A binder for this site on deoxycytidylate deaminase has to cover a chemically mixed surface. The target's strands present nonpolar and aromatic side chains alongside threonine hydroxyls, a neighboring helix adds more nonpolar surface, and the surrounding loops expose polar groups that are costly to take out of water without a new partner. All structures and outcomes described here are model predictions, and none is an experimental measurement.

Target sequence: MGFASLAATMSKDSTQVGAAIIGPGGEIRMTGYNGPPQRVEDRPERRERPAKYLYASHAEANAIAFAARNGIRTENCTMYVTHHPCSSCAKSIIQAGIRCVVIGSGTTSMPSEEFEAARQMFVEADVKIAKP

The starting design is a 70-residue minibinder with three helices: SEEEEEFDRFILFAAAAQALYEKVRRNGSSAAALREFLESMPDDPASNREFRRLYRNARRQFRRFLEELQ

Structure prediction before any mutation:
């Protein structure tokens, strides 16, 4: 496979999270994984709590920001993500015009209220939640 | 479930392939690692038909990226 080895070169976080923004035609428009922003130093001490909460960006947020940076429209797209979004990422997903979020098997260690709020906002904004 | 784990692996694969493509495009790095990585992809996952279709589309798209770099 080689996937785990390659992923380690991209995200050095102990929990590896990935996201992909897929267009209505099934094309990959942008991806992201968790980790510090580009050109921000990825120091070992910044991968540990509590510093990681300050320096690491979420995969969902990175995918959306990369799409914006590259002039790629995210309206009416589907986001495939390995872990349930937190409340902050749910807001970004909604504002990006994403209409469906397909959520894998992972759950981060955030309070349950984060996931409850995310689900509620998706329901209110008519963002479909699905499993693969 | 095993289907969810295959999905997770695919999403991480897609993110890794995109990151490699970006490094080659921006920095002029060799495409050899990306080519090797894409050649290591499994033929088809055992997951549902919708996921298999997405997987095949992604595979085709990344191979096109390699062609555009050359």
């Amino acid at each position: 496979m080689g996937f785990a080895s390659l992923a380690a070169t991209m995200s050095k976080d102990s929990t590896q999270v990935g996201a992909a923004i897929i267009g209505p035609g099934g094309e990959i428009r942008m991806t992201g994984y968790n980790g510090p922003p580009q050109r921000v130093e990825d120091r070992p001490e910044r991968r540990e709590r509590p510093a990681k909460y300050l320096y690491a960006s979420h995969a969902e947020a990175n995918a959306i920001a990369f799409a914006a940076r590259n002039g790629i429209r995210t309206e009416n797209c589907t986001m495939y993500v390995t872990h349930h979004p937190c409340s902050s990422c749910a807001k970004s997903i909604i504002q990006a015009g994403i209409r469906c979020v397909v959520i894998g098997s992972g759950t981060t260690s955030m309070p349950s209220e984060e996931f409850e709020a995310a689900r509620q906002m998706f329901v209110e904004a008519d963002v479909k939640i699905a499993k693969p | 479930s095993e289907e969810e784990e295959e999905f997770d692996r695919f999403i991480l694969f897609a993110a890794a392939a995109q990151a490699l493509y970006e490094k080659v495009r921006r920095n002029g790095s060799s495409a050899a690692a990306l080519r090797e990585f894409l050649e290591s992809m499994p033929d088809d996952p055992a997951s549902n038909r919708e996921f298999r279709r997405l997987y095949r589309n992604a595979r085709r798209q990344f191979r096109r990226f390699l062609e555009e770099l050359q």

Each trial makes one or more substitutions in the incumbent, the best binder so far, and is compared with it.

Trial 1 is A14->K, in the binder's first helix, where the alanine only grazes target I28 and T31. Basically, the substitution pushes predicted binding sharply downward. The variant has no reliable placement on the target, so its contacts are unknown. A long, charged side chain probably cannot fit beside I28 and stay solvated.

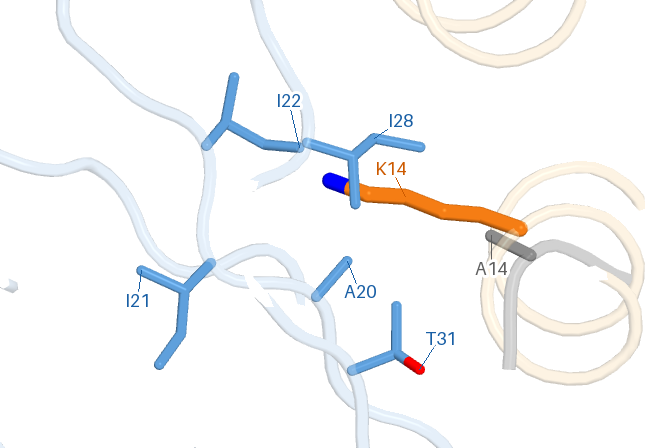
A14->K laid onto the incumbent's pose near target I22, I28 and T31, with the old side chain gray, the new one orange and target residues blue. These views use one predicted model apiece and draw its polar contacts as dashes; the text goes by what most predictions agree on, which may be fewer bonds.

Trial 2 is Q61->N, in the third helix. The glutamine lies against target I28 and hydrogen bonds to its backbone. The substitution is likely a large setback for predicted binding, and no dependable complex emerges. Asparagine keeps the amide but is one methylene shorter, which suggests that reaching the target backbone matters.

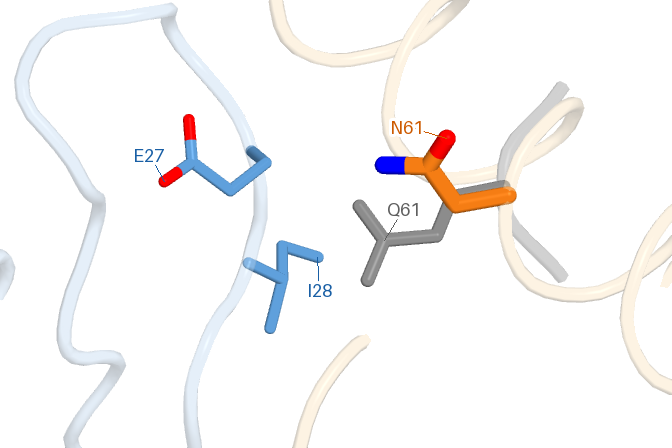
Q61->N laid onto the incumbent's pose, beside target E27 and I28.

Trial 3 is A16->L + A58->S. Binder A16, in the first helix, touches target L6, and binder A58, in the third, touches target I28. As for this pair, the binder ends up with worse predicted binding and an uncertain placement. Leucine may crowd the target helix, or serine may put a hydroxyl against nonpolar surface, but the effects cannot be separated.

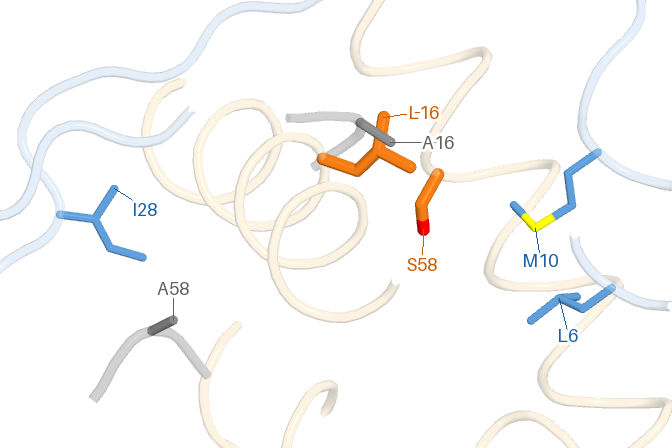
A16->L + A58->S with target L6, M10 and I28.

Trial 4 is R9->M, replacing a first-helix arginine that rests on target F3. If it is applied to the binder, binding is expected to stay flat. Methionine meets target A7 instead, while binder P42 picks up target F3. One nonpolar contact seems to stand in for another, and the starting design remains the incumbent.

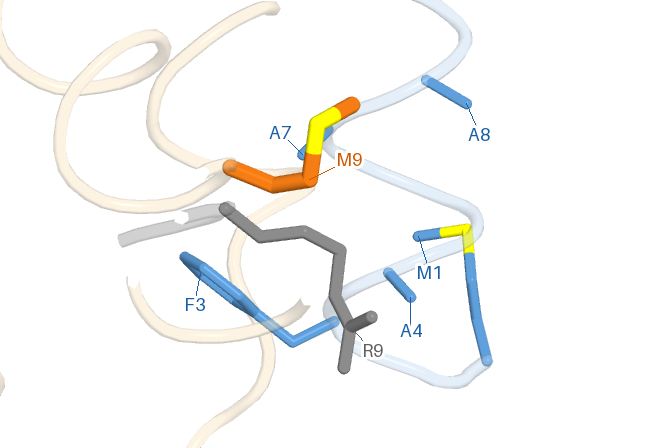
R9->M with target F3, A4 and A7.

Trial 5 is A14->H + A15->T. Of these adjacent first-helix alanines, A14 brushes target I28 and T31, and A15 sits against target Y33. Basically, the pair pushes computed binding far downward, leaving no trustworthy bound structure. Crowding at position 14 would agree with the lysine result, although the threonine may contribute too.

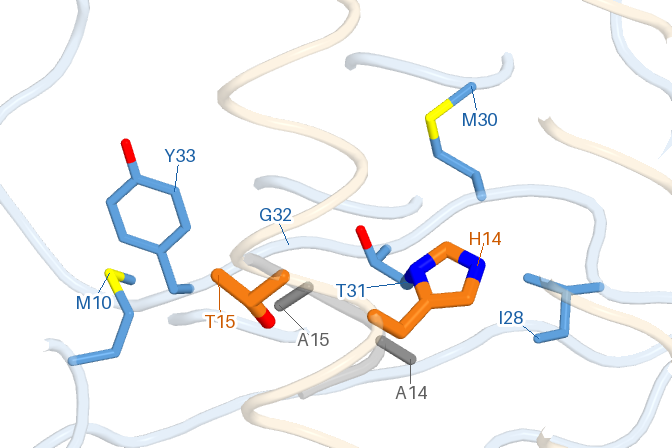
A14->H + A15->T with target I28, T31 and Y33.

Trial 6 is L54->H, in the third helix, where leucine leans on the ring of target Y80. The substitution is likely a setback for modelled binding. The variant's position on the target is unresolved, but a flat, polar imidazole is plausibly a poor replacement for leucine's branched hydrocarbon.

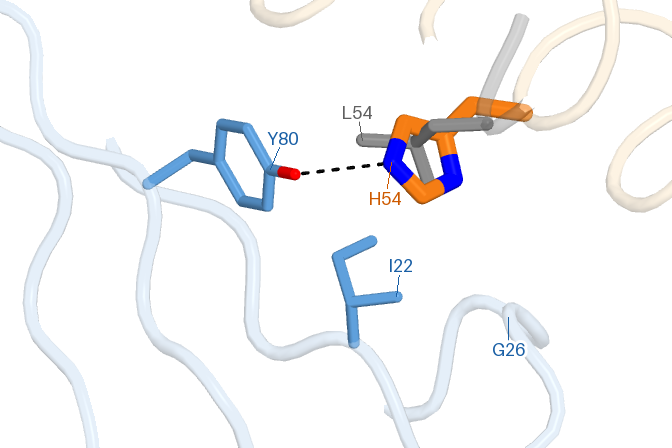
L54->H with target I22, G26 and Y80.

Trial 7 is F7->Y + Q61->N. Binder F7, in the first helix, nestles among target Y80, V102, G104 and P132, while binder Q61 hydrogen bonds to the backbone of target I28. As for this combination, the binder ends up binding far worse in the prediction, with no convincing placement. Q61->N alone does comparable damage, so little can be inferred about the tyrosine.

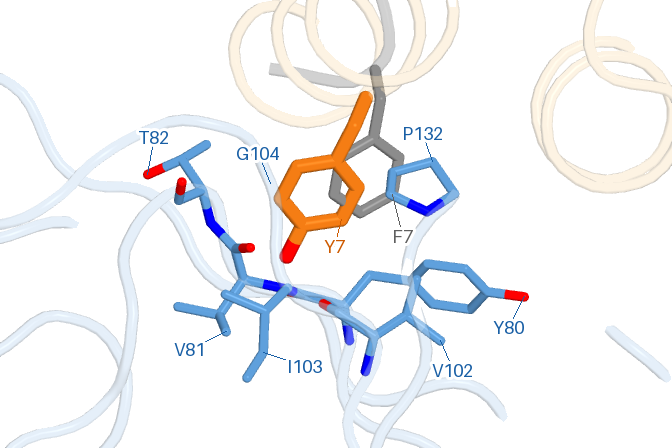
F7->Y laid onto the incumbent's pose, among target Y80, V102, G104 and P132.

Trial 8 is D8->A. This first-helix aspartate touches target T82 and hydrogen bonds to target S105, including its backbone. If alanine replaces it, predicted binding stays about level, and the substitution is not kept. The alanine only skims target M10 and T82, and the binder shifts. Its F7 gains target T82 and its R9 and L12 gain target M10, while its I11 loses target Y80 and T82 and its Q18 loses target T31. The new packing may offset the lost interactions.

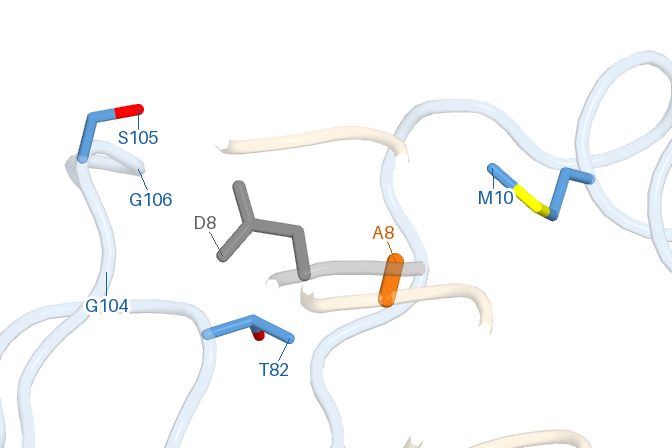
D8->A with target M10, T82 and S105.

Trial 9 is Q61->V, again at the glutamine that contacts target I28 and bonds to its backbone. Basically, valine pushes predicted binding steeply downward, and the complex cannot be modelled reliably. Its side chain is short and cannot hydrogen bond. Together with the asparagine result, this suggests that the position needs both length and a polar tip.

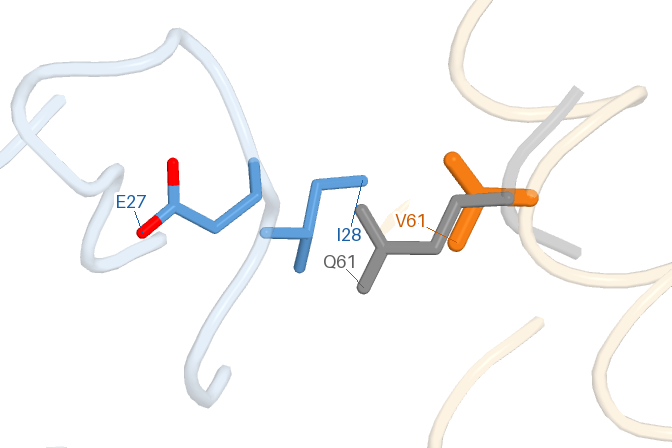
Q61->V beside target E27 and I28.

Trial 10 is A15->I, at the first-helix alanine that touches target Y33. The substitution is likely a large improvement in predicted binding, and the variant becomes the incumbent. Isoleucine keeps Y33 and also reaches target G18 and T31, probably filling space over the strands that a methyl group leaves empty. Elsewhere, binder E5 and R9 gain contact with the target helix, while binder Q18 loses target T31 and binder F37 loses target L6.

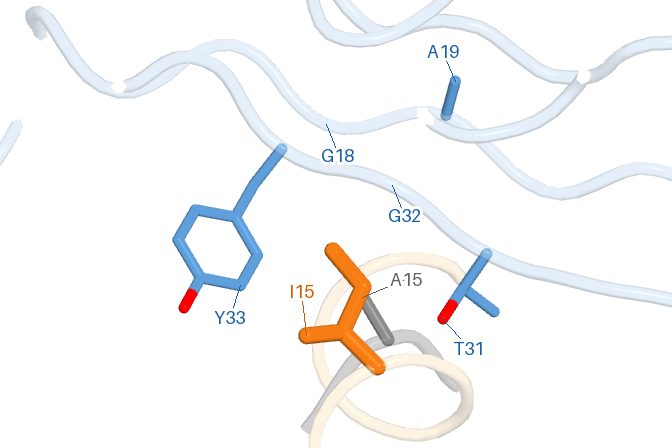
A15->I with target G18, T31 and Y33.

Trial 11 is E4->Q + F7->Y, made on the incumbent carrying I15. Near the start of the first helix, binder E4 touches target S105, and binder F7 now contacts target Y80, V81, V102, I103, G104 and P132. If the pair is applied, binding is predicted to fall sharply. Both new residues keep those neighbors, and tyrosine adds hydrogen bonds to the backbones of target V81 and V102. However, binder F10 loses target I28 and Y80, and binder D8 loses target T82. Burying the hydroxyl may cost more than its bonds repay, or the glutamate's charge may be missed.

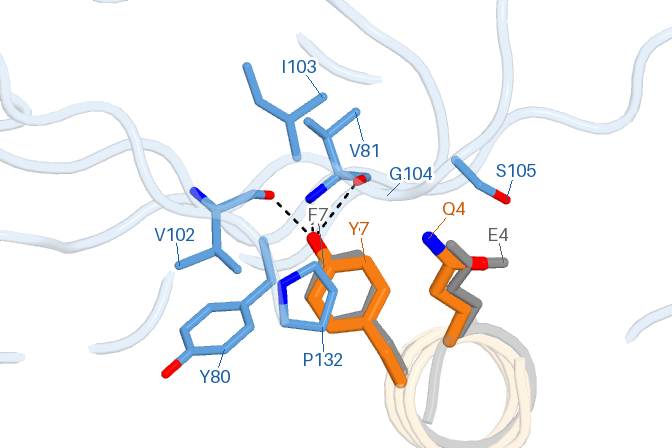
E4->Q + F7->Y with target Y80, V81, V102, S105 and P132.

Trial 12 is L54->Y, at a leucine that in this incumbent touches target G26 and Y80. As for this substitution, the binder ends up with much weaker computed binding and no well-defined position on the target. Tyrosine and histidine both bring rigid rings with polar atoms, so this spot seems better suited to an aliphatic side chain.

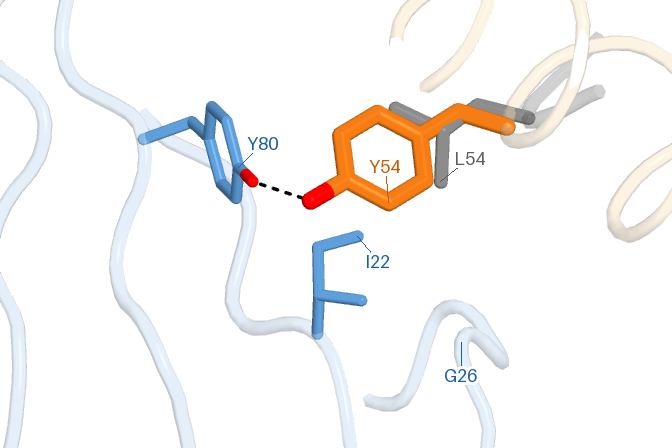
L54->Y with target I22, G26 and Y80.

Trial 13 is E4->T + R9->S. Binder E4 touches target S105, and binder R9 stretches along target F3, L6 and M10. Basically, the pair pushes predicted binding downward. Threonine hydrogen bonds to target S105, but serine makes no lasting contact, and packing along the target helix is reshuffled. Since methionine is tolerated at position 9 in the starting design, losing length there may matter, as may losing the charge at position 4.

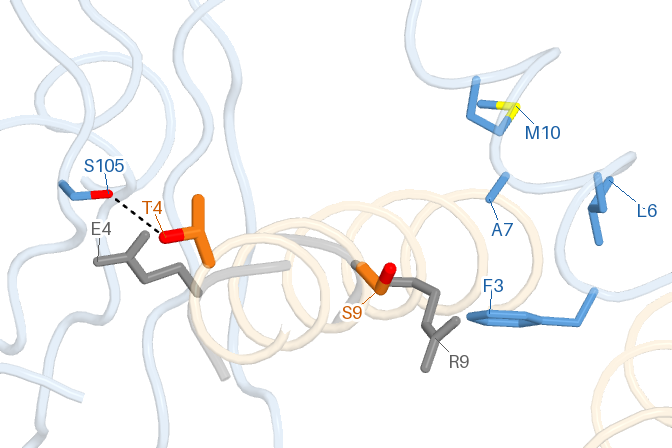
E4->T + R9->S with target F3, L6, M10 and S105.

Trial 14 is F7->M + F62->Y. Binder F7 occupies the pocket around target Y80, V102 and P132, while binder F62, in the third helix, has only glancing contact with target I28. The pair is likely an improvement in predicted binding, and both substitutions join I15 in the incumbent. Methionine contacts target Y80, V102, I103 and P132, and the tyrosine stays at the fringe of target I28. Binder E3 gains target P132, and binder E4 gains target G104 and a salt bridge to target K131, while binder E5 and R9 lose contacts with the target helix. Flexible methionine may let this end of the binder settle better, though neither substitution is tested alone.

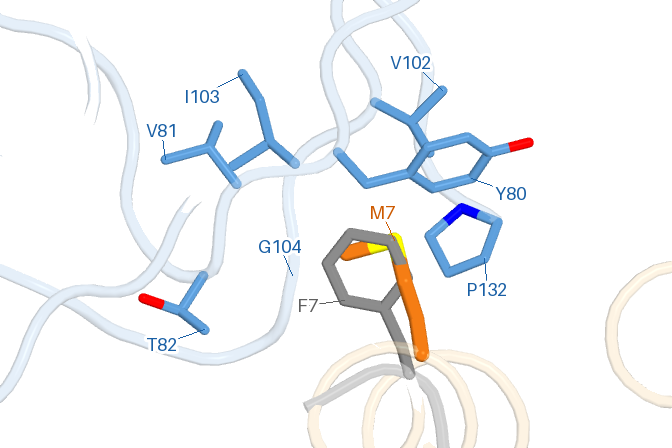
F7->M among target Y80, V102, I103 and P132.

Trial 15 is F10->P + A14->L, both in the first helix. Binder F10 covers target I22 and I28, and binder A14 now rests on I28 too. If the pair is applied, binding is expected to drop steeply, and no credible complex results. Proline probably distorts the helix, and leucine may overfill position 14. Either could be enough.

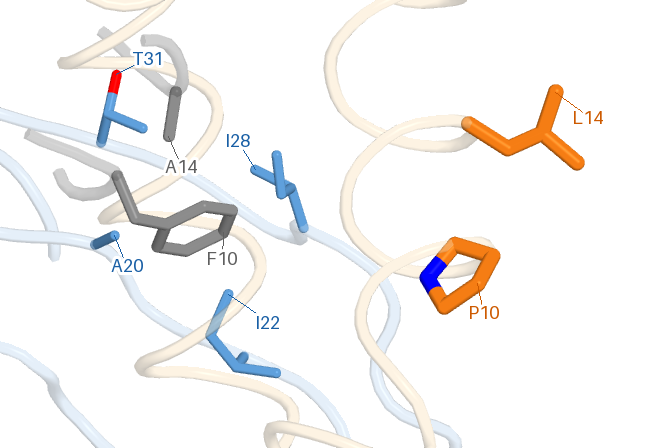
F10->P + A14->L laid onto the incumbent's pose, near target A20, I22, I28 and T31.

Trial 16 is F10->I, changing only the ring that lies over target I22 and I28. As for this substitution, the binder ends up with far worse predicted binding, and its placement is unreliable. Hydrophobicity alone appears insufficient, perhaps because the shorter, beta-branched isoleucine cannot span the same surface.

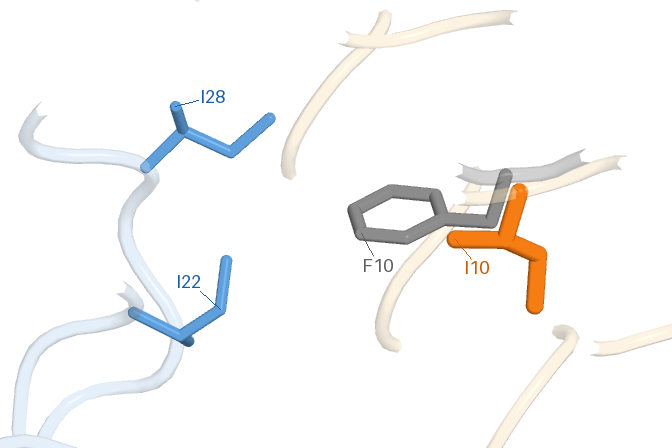
F10->I with target I22 and I28.

The best design overall comes from trial 14. It carries F7->M + A15->I + F62->Y and is predicted to bind far better than the start.

Final sequence: SEEEEEMDRFILFAIAAQALYEKVRRNGSSAAALREFLESMPDDPASNREFRRLYRNARRQYRRFLEELQ

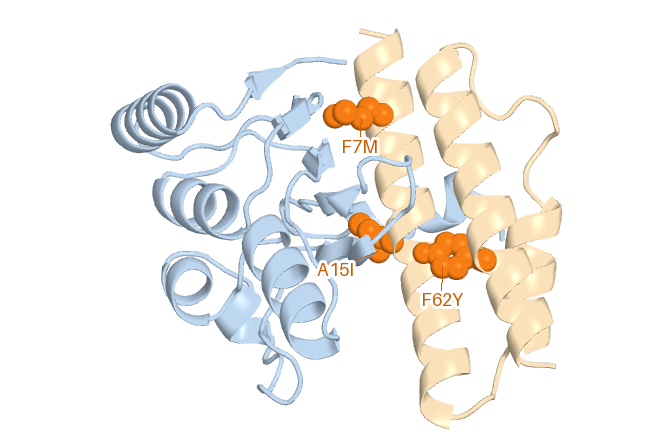
The final complex, with the target pale blue, the binder pale orange and the side chains that differ from the start as orange spheres.

The predictions favor a binder that lays a closely fitted nonpolar helix face across the target's strands. The clearest gain is isoleucine at binder position 15, over target G18, T31 and Y33. Binder I11, never varied, sits centrally against target G18, A19 and Y80 through T82. Position 10 favors phenylalanine over target I22 and I28, and position 14 appears to need something as small as alanine. Position 7 suits a nonpolar side chain near target Y80 and P132, with methionine doing best when accompanied by binder Y62.

On the third helix, the predictions favor leucine at 54 against target Y80 and glutamine at 61 reaching the backbone of target I28. Glutamate at 4, paired with target K131, seems worth keeping, although it is only ever changed alongside another residue. Binder positions 8 and 9 are more forgiving, accepting alanine and methionine respectively in the starting design. The changes to avoid are bulk at 14, polar rings at 54, shorter side chains at 61, loss of the ring at 10 and, less certainly, tyrosine at 7, even where it adds hydrogen bonds.